# Mutating an antibody Fv against a protein tyrosine phosphatase

A leucine at the end of a short strand, with a proline right after it, is the landmark of this site on an amniote protein tyrosine phosphatase. Nearby helices add histidines, a glutamine and a lysine.

Target sequence: MLPQSVPTTPDIENAELTPILPFLFLGNEQDAQDLDTMQRLNIGYVINVTTHLPLYHYEKGLFNYKRLPATDSNKQNLRQYFEEAFEFIEEAHQCGKGLLIHCQAGVSRSATIVIAYLMKHTRMTMTDAYKFVKGKRPIISPNLNFMGQLLESSECNKYFYLNDSNQH

Starting Fv: VH: EVHLLESGGNLVQPGGSLRLSCAASGFTFSDYSMSWVRQAPGKGLEWVSGVNSKGGRTDYADAVKGRFTITRDNSKNTLYLQMNSLRAEDTAIYYCAKADFTIIPGLFGSWGQGTLVTVSS VL: DIQMTQSPSSLSASVGDRVTITCQASQDISTFLAWYQQKPGKAPELRIYDASLLATGVPSRFSGSGSGTDFTFTISSLQPEDIATYYCQQYARKPWTFGPGTKVDIK

Folding the sequences together gives this model.
């Protein structure tokens, strides 16, 4: 009678910025506003996965921004953004800078792109990548449409599973 | 299967120079960051230097800054360590280490057998 | 730089014993901690990453736990082939730093 792992509304609102990898952070809109924390974490890149939230510190010239316009809906195509998101994340990695990826709550849109990134860049299945991110940020809950897009990407195999012979 | 083979370890006098090489096979070398990790006789492990997958960013432990230079040649699948102004405390087995994942450069999933560098008069 | 410490520096235990090694970081490293096993005369081998995840092919008697600054490595039932020196290592921030090692012997 006591599964206590289901996030409540206060758990979502109070969630802290989550280090997924040493350079890759998953967060909400408040994390994207928190200049002091972003600077302490050596963040130099920001992906905003919303249609409407501002690029909060754009005018300061401290961060490279990429907007991926998306809603948390059962009609949104996130898969179209995967390759350009991965290139931007890799750019941050190669420059030795951190990257914050966020949406409004850091639960669905941005979490989906993080899961997809891990699938491409590790040998993790979709299930293992989901569990990895969920273990670090228990509030994530990509919608069923996004889970379907992750599954399709895994089954196609063309974009997410590298081996040493596939260096095109 | 990942294979890393170090070479170039030798006996050298203080102030001397050596160049270590690490021949890599069994993986896409240009996708992974690489590091040198050393172990003095009877002592623990010490990260020495690392280079990102494309070669544009290098980092060094304080003890070797200005004396050691890490490079990689992705066309030859080879990692190098140029060691100058060698000191007795540089005596160690030098391991070539490969990042376990393309995106976690400090997590060393594969190691060579090491090459012994001895610095003594 | 992030300093890593380990305790104990050495231990001896019997086959079948539970063995526990601790590792402490001087700064918060989240879960970005690895454990390596180095058998005598051999290169180190990765056993645990992300504080608690087993590397491929690692027996289930090995486990890890912790986050932040305090970490634990456990062998639930020590076997003769587990004679080695065990190192923790943080990969949160450069320079990557190792603990001083814990030598594990069989009585």
């Amino acid at each position: 009678m006591l599964p206590q792992s289901v996030p409540t509304t206060p758990d979502i609102e109070n969630a802290e910025l989550t280090p997924i990898l040493p350079f890759l952070f998953l967060g909400n809109e408040q994390d994207a506003q928190d200049l002091d924390t972003m600077q302490r974490l050596n963040i130099g890149y920001v992906i905003n996965v919303t249609t409407h939230l501002p690029l909060y510190h754009y005018e300061k010239g401290l961060f490279n921004y990429k907007r991926l316009p998306a809603t948390d809906s059962n009609k949104q195509n996130l898969r179209q953004y995967f390759e350009e998101a991965f290139e931007f994340i890799e750019e941050a990695h190669q420059c030795g800078k951190g990257l914050l990826i966020h949406c409004q709550a850091g639960v669905s849109r941005s979490a989906t792109i993080v899961i997809a990134y891990l699938m491409k860049h590790t040998r993790m299945t979709m299930t293992d990548a989901y569990k990895f991110v969920k273990g670090k940020r228990p509030i994530i809950s990509p919608n069923l449409n996004f889970m379907g897009q992750l599954l399709e990407s895994s089954e196609c195999n063309k974009y997410f599973y590298l081996n040493d012979s596939n260096q095109h | 299967e990942v294979h890393l083979l170090e070479s170039g370890g030798n006996l050298v006098q203080p102030g001397g120079s050596l160049r270590l090489s690490c021949a890599a096979s069994g993986f896409t070398f240009s996708d992974y960051s690489m590091s040198w990790v050393r172990q003095a006789p009877g002592k623990g492990l010490e990260w020495v230097s690392g280079v990102n997958s494309k070669g544009g960013r290098t980092d060094y432990a304080d003890a070797v800054k200005g004396r050691f230079t890490i490079t990689r040649d992705n066309s030859k699948n080879t990692l190098y360590l140029q060691m100058n102004s060698l000191r007795a405390e540089d005596t160690a087995i030098y391991y070539c280490a490969k990042a376990d994942f393309t995106i976690i450069p400090g997590l060393f999933g594969s190691w060579g057998q090491g090459t012994l560098v001895t610095v003594s008069s | 730089d992030i300093q890593m410490t380990q305790s104990p520096s050495s231990l001896s235990a019997s086959v079948g014993d539970r063995v526990t090694i601790t590792c402490q970081a001087s700064q918060d490293i989240s879960t970005f901690l690895a454990w390596y096993q180095q058998k005598p005369g051999k290169a180190p081998e990765l056993r645990i990453y992300d504080a608690s995840l087993l590397a491929t092919g690692v027996p289930s008697r090995f486990s890890g736990s912790g986050s932040g600054t305090d970490f634990t490595f456990t062998i639930s039932s020590l076997q003769p082939e587990d004679i080695a020196t065990y190192y923790c290592q943080q990969y949160a921030r450069k320079p990557w730093t190792f603990g001083p090692g814990t030598k594990v012997d069989i009585k």

HC and LC mark the binder's heavy and light chains, each numbered sequentially; unprefixed residues belong to the target. All structures and outcomes here come from prediction rather than measurement, and real binding may differ.

Initially, HC Ile103 and HC Ile104 rest on that leucine, Leu21, while LC Phe32 covers Pro19 through Pro22. CDR-H2 hydrogen bonds to Gln94. Lys136 takes a hydrogen bond from LC Thr31 and forms a salt bridge with LC Asp50. This design is our first lead.

## HC isoleucine 104 to glutamate, LC tyrosine 91 to isoleucine

Introduce HC isoleucine 104 to glutamate with LC tyrosine 91 to isoleucine and you get a steep decline in predicted binding. HC Ile104 lay against Leu21 and LC Tyr91 against Pro22; the variant cannot be placed reliably. A carboxylate beside leucine and the loss of a ring against proline are both plausible costs, but we cannot separate them.

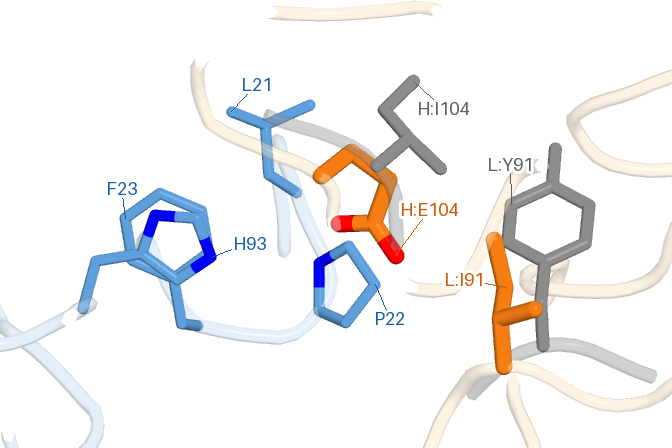
HC Ile104 to Glu and LC Tyr91 to Ile, with old side chains gray, new ones orange, and the target's Leu21, Pro22, Phe23 and His93 blue. These views use one predicted model apiece and draw its polar contacts as dashes; the text goes by what most predictions agree on, which may be fewer bonds.

## HC phenylalanine 101 to histidine

The binder bearing HC phenylalanine 101 to histidine is predicted to stick less well than the current lead. Either ring leans on Thr122 from CDR-H3, while HC Arg57 trades packing against Gly96 for a hydrogen bond to the Cys95 backbone. The smaller, more polar imidazole probably makes a poorer partner for the threonine's methyl group.

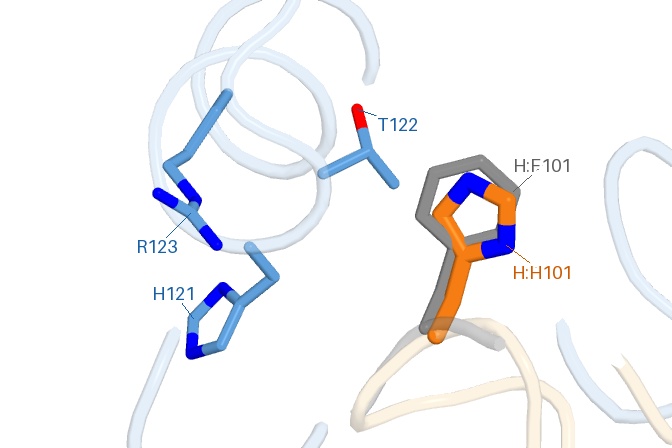
HC Phe101 to His beside His121, Thr122 and Arg123.

## HC phenylalanine 27 to leucine

Per the model, HC phenylalanine 27 to leucine probably lowers affinity. Neither side chain holds a lasting contact with the target, yet the hydrogen bonds from HC Asn52 and HC Ser53 to Gln94 disappear. I suspect the ring supports CDR-H1 and, through it, the neighboring CDR-H2.

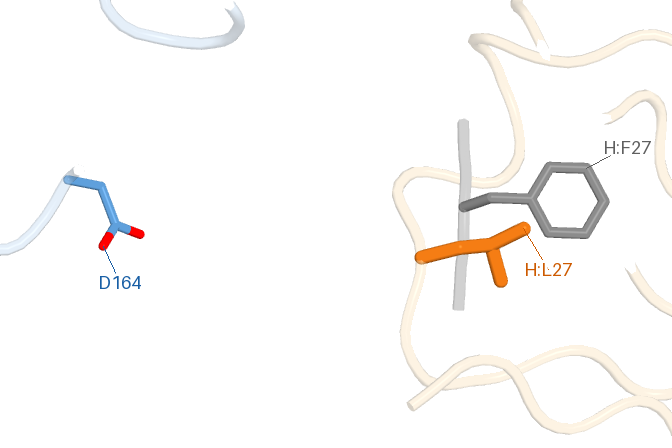
HC Phe27 to Leu, with the target's Asp164.

## LC phenylalanine 32 to tyrosine

LC phenylalanine 32 to tyrosine, placed in the current lead, shifts predicted binding sharply for the worse. The phenylalanine spans Pro19, Ile20, Leu21 and Pro22, whereas the tyrosine variant finds no dependable binding mode. This nonpolar patch may offer the added hydroxyl neither room nor a partner.

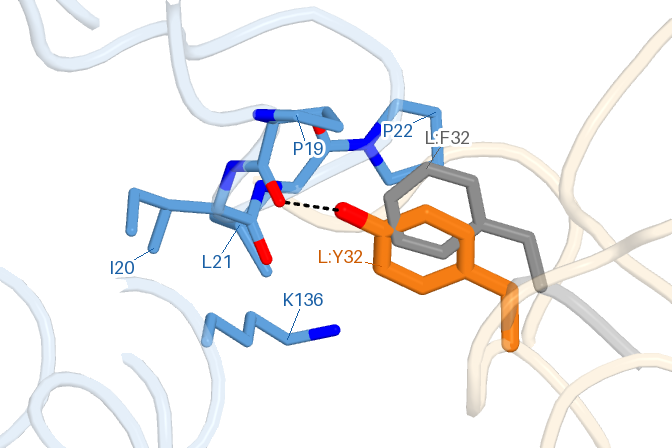
LC Phe32 to Tyr near Pro19 through Pro22 and Lys136.

## HC threonine 28 to glutamine, HC threonine 102 to leucine

With HC threonine 28 to glutamine and HC threonine 102 to leucine, the complex is predicted to be far weaker than the current lead's. HC Thr28 only grazed Asp164 and Gln167, while HC Thr102 hydrogen bonded to His121. The variant's placement is uncertain. Leucine cannot make that side-chain bond, a possible explanation, though neither mutation is tested alone.

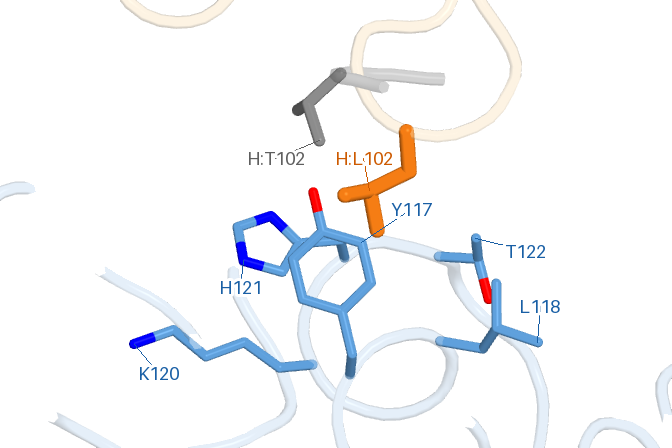
HC Thr102 to Leu, overlaid on the earlier design's pose, near Tyr117, His121 and Thr122.

## HC phenylalanine 27 to tyrosine, HC serine 30 to glycine

Introduce HC phenylalanine 27 to tyrosine with HC serine 30 to glycine and predicted binding hardly moves. Neither CDR-H1 position engages the target consistently, before or after. Tyrosine keeps the ring that leucine lacked, which fits a supporting role for an aromatic here. The current lead stays.

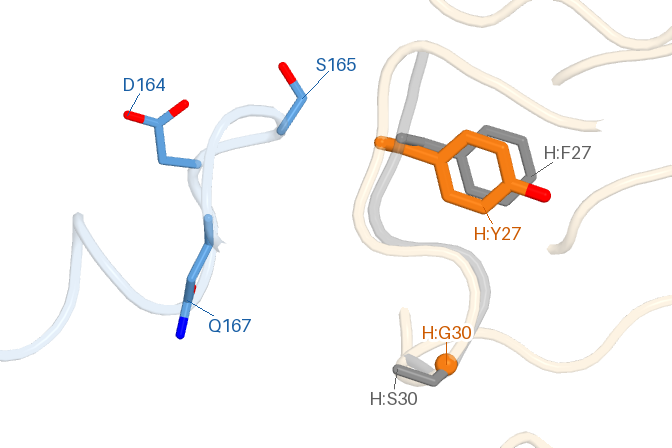
HC Phe27 to Tyr and HC Ser30 to Gly, with Asp164, Ser165 and Gln167.

## LC serine 30 to arginine

The binder bearing LC serine 30 to arginine is expected to stick far worse than the current lead. The serine just brushed Pro19; with arginine, no convincing complex emerges. A long, charged side chain may be hard to accommodate at the edge of this nonpolar patch.

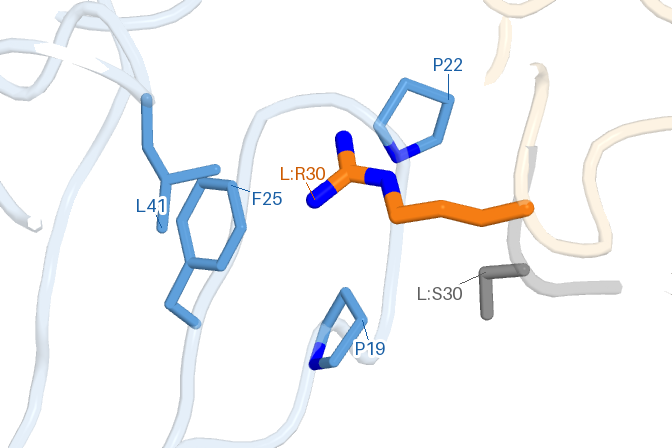
LC Ser30 to Arg near Pro19, Pro22, Phe25 and Leu41.

## HC serine 53 to asparagine

Per the model, HC serine 53 to asparagine probably lowers affinity substantially. The serine's hydrogen bond to Gln94 goes, and asparagine finds no stable replacement. HC Asn52 also releases the Gln94 backbone, which HC Arg57 picks up as it leaves Gly96, and LC Ser30 settles on Pro19. The network around Gln94 seems to depend on the short reach of a hydroxyl.

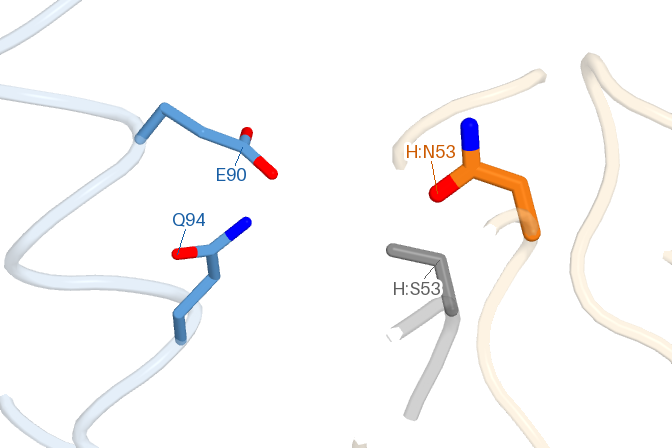
HC Ser53 to Asn beside Glu90 and Gln94.

## HC isoleucine 103 to valine, LC tryptophan 96 to tyrosine

HC isoleucine 103 to valine and LC tryptophan 96 to tyrosine together shift predicted binding favorably. Valine keeps the contacts with Leu21, Tyr117 and His121 and adds His93, although HC Asn52 loses its bond to the Gln94 backbone. Neither aromatic at LC 96 steadily touches the target. The smaller side chains may let CDR-H3 seat better, but the credit belongs to the pair. Both enter the current lead.

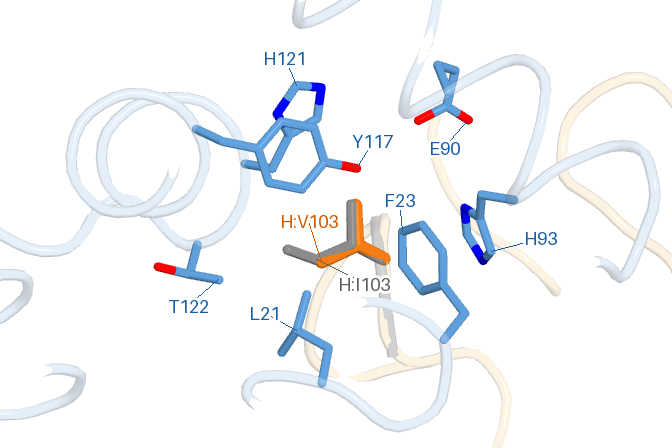
HC Ile103 to Val among Leu21, His93, Tyr117 and His121.

## LC phenylalanine 32 to tyrosine, in the new background

With LC phenylalanine 32 to tyrosine, the complex is again predicted to be much weaker than the current lead's. A well-defined fit over Pro19 through Pro22 gives way to no reliable placement. Seeing this in a second background strengthens the inference that the hydroxyl itself is the trouble.

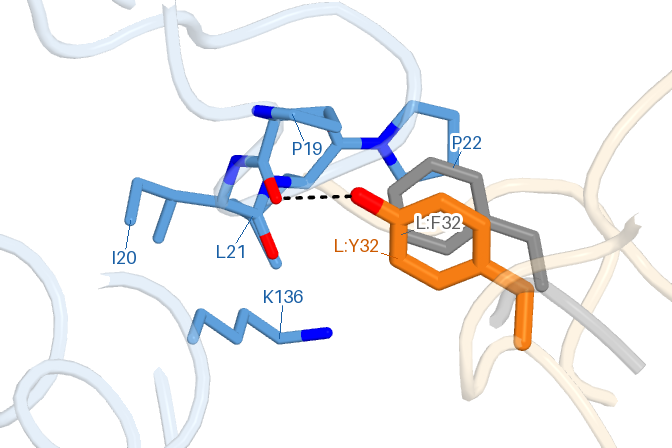
LC Phe32 to Tyr, with Pro19, Ile20, Leu21, Pro22 and Lys136.

## LC alanine 92 to leucine

Introduce LC alanine 92 to leucine and you get a large drop in predicted binding. Alanine scarcely reached Pro22 from CDR-L3; leucine sits against it, while HC Arg57 comes off Cys95. The extra bulk may nudge the whole Fv out of register, so more local contact need not mean a better fit.

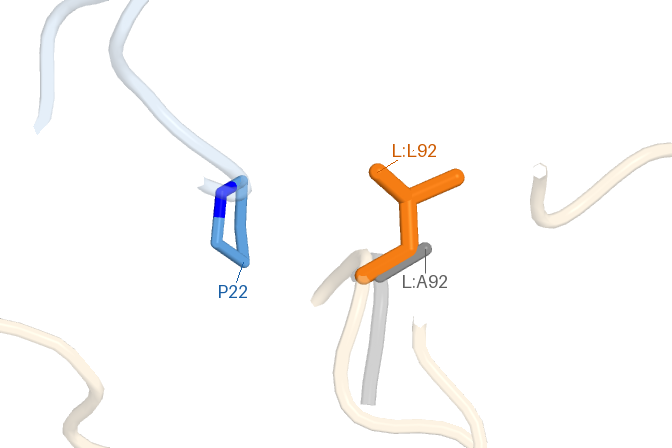
LC Ala92 to Leu next to Pro22.

## HC alanine 99 to proline

The binder bearing HC alanine 99 to proline is predicted to stick better than the current lead, and replaces it. Neither residue has a persistent target contact, so contacts do not explain the gain. Proline restricts the backbone and may hold the base of CDR-H3 in a useful shape.

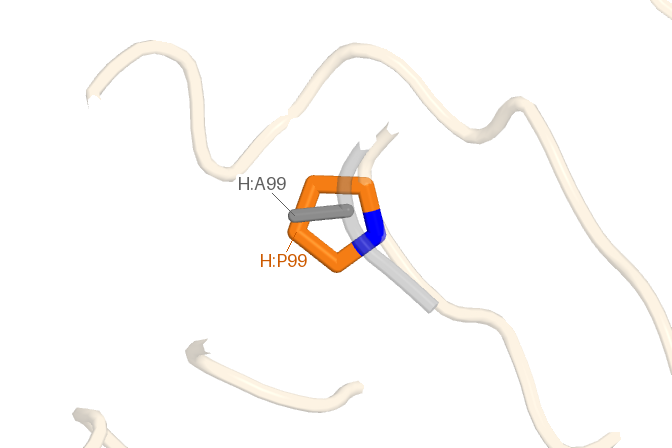
HC Ala99 to Pro, with no target residue close enough to draw.

## HC proline 105 to aspartate

Per the model, HC proline 105 to aspartate probably boosts affinity. Proline only skimmed His93, whereas aspartate packs against it and hydrogen bonds to it; LC Ser30 also closes on Pro19. A carboxylate is a natural acceptor for an imidazole NH, which likely contributes to the gain. The mutation joins the current lead.

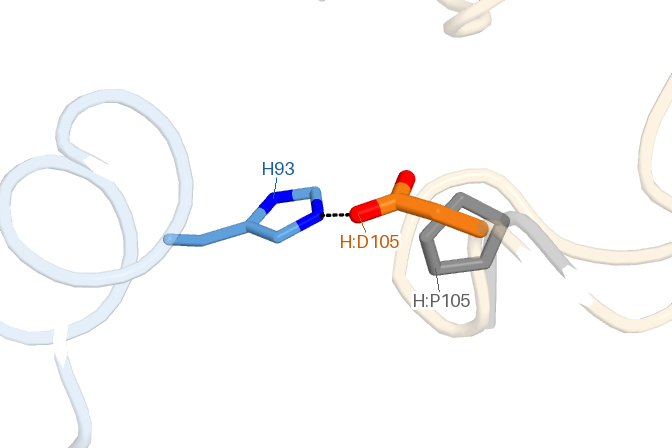
HC Pro105 to Asp beside His93.

## HC aspartate 105 to isoleucine, LC serine 30 to glutamate

HC aspartate 105 to isoleucine and LC serine 30 to glutamate, placed in the current lead, shift predicted binding strongly downward. Isoleucine still touches His93 but loses the hydrogen bond, and HC Ile104 slips off Pro22. Glutamate keeps the Pro19 contact but, like arginine earlier, brings charge to a nonpolar edge. Either mutation could be responsible.

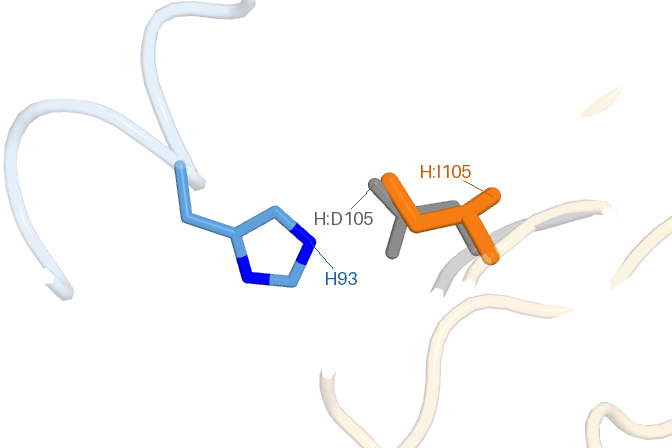
HC Asp105 to Ile beside His93.

## HC arginine 57 to histidine

With HC arginine 57 to histidine, the complex is predicted to be about as tight as the current lead's. Both side chains lie against Cys95 and Gly96, suggesting that covering this helix end matters more than a full positive charge. The current lead keeps its arginine.

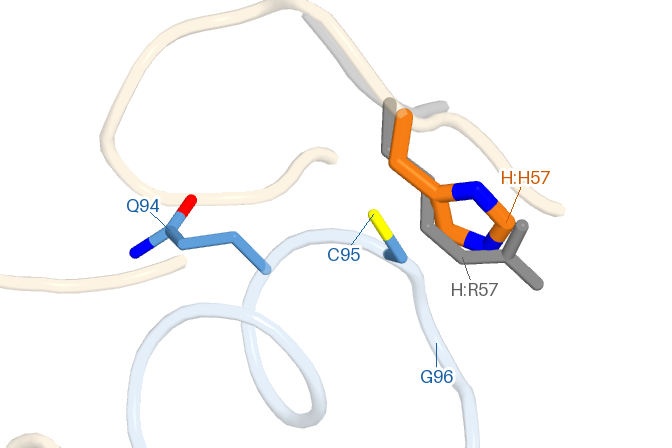
HC Arg57 to His near Gln94, Cys95 and Gly96.

## HC arginine 57 to lysine, LC phenylalanine 32 to glutamate

Introduce HC arginine 57 to lysine with LC phenylalanine 32 to glutamate and predicted binding falls steeply. The Fv shifts on the target: lysine leaves Cys95 and Gly96, glutamate abandons Pro19 through Pro22, and LC Ser30 loses Pro19. Given the tyrosine trials, I suspect the glutamate, though lysine, lacking the flat face of arginine or histidine, may contribute.

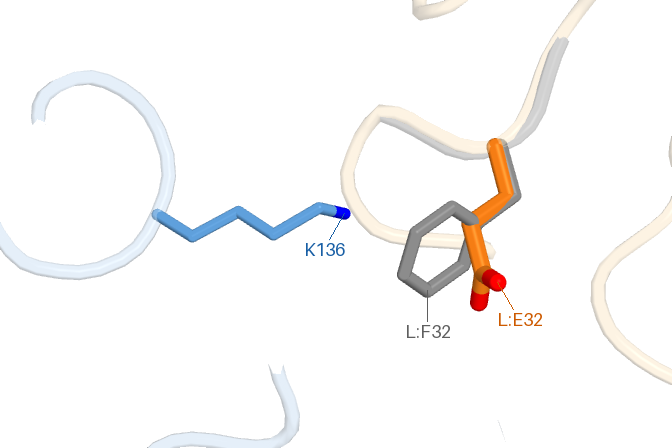
LC Phe32 to Glu, with the old binder overlaid on the new pose, near Lys136.

## The resulting design

The best design carries HC isoleucine 103 to valine, LC tryptophan 96 to tyrosine, HC alanine 99 to proline and HC proline 105 to aspartate. It is predicted to bind far better than the start, with a confidently modelled interface.

Final Fv: VH: EVHLLESGGNLVQPGGSLRLSCAASGFTFSDYSMSWVRQAPGKGLEWVSGVNSKGGRTDYADAVKGRFTITRDNSKNTLYLQMNSLRAEDTAIYYCAKPDFTVIDGLFGSWGQGTLVTVSS VL: DIQMTQSPSSLSASVGDRVTITCQASQDISTFLAWYQQKPGKAPELRIYDASLLATGVPSRFSGSGSGTDFTFTISSLQPEDIATYYCQQYARKPYTFGPGTKVDIK

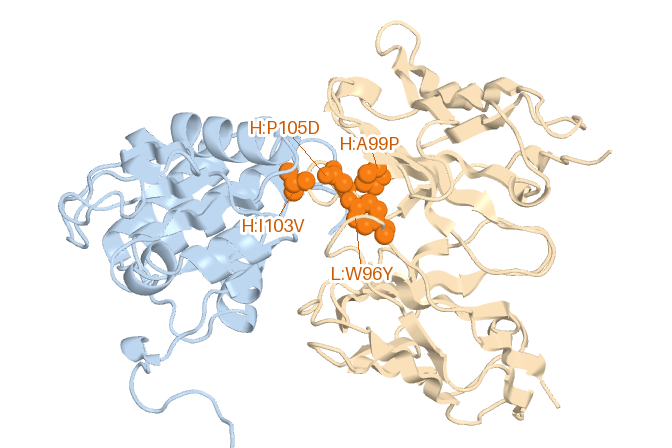
The final complex, with the target pale blue, the binder pale orange and the side chains that differ from the start as orange spheres.

## What this target wants

The predictions favor closely fitted hydrophobic cover over Pro19 through Pro22, above all phenylalanine at LC 32. In the best model, HC Val103 and HC Ile104 lie on Leu21, LC Tyr91 on Pro22 and HC Phe101 on Thr122.

Around that core, they favor short polar partners: HC Asn52 and HC Ser53 for Gln94, and HC Asp105 for His93. LC Thr31 and LC Asp50 hold Lys136, and LC Leu53 meets Phe132, though these three are never varied. Arginine or histidine serves at HC 57. Behind the interface, proline at HC 99 and an aromatic at HC 27 appear to help.

The predictions argue against a hydroxyl or charge at LC 32, long charged residues at LC 30, bulk at LC 92, histidine at HC 101 and a longer side chain at HC 53. Glutamate at HC 104 and leucine at HC 102 are suspect too, although each is seen only alongside another mutation.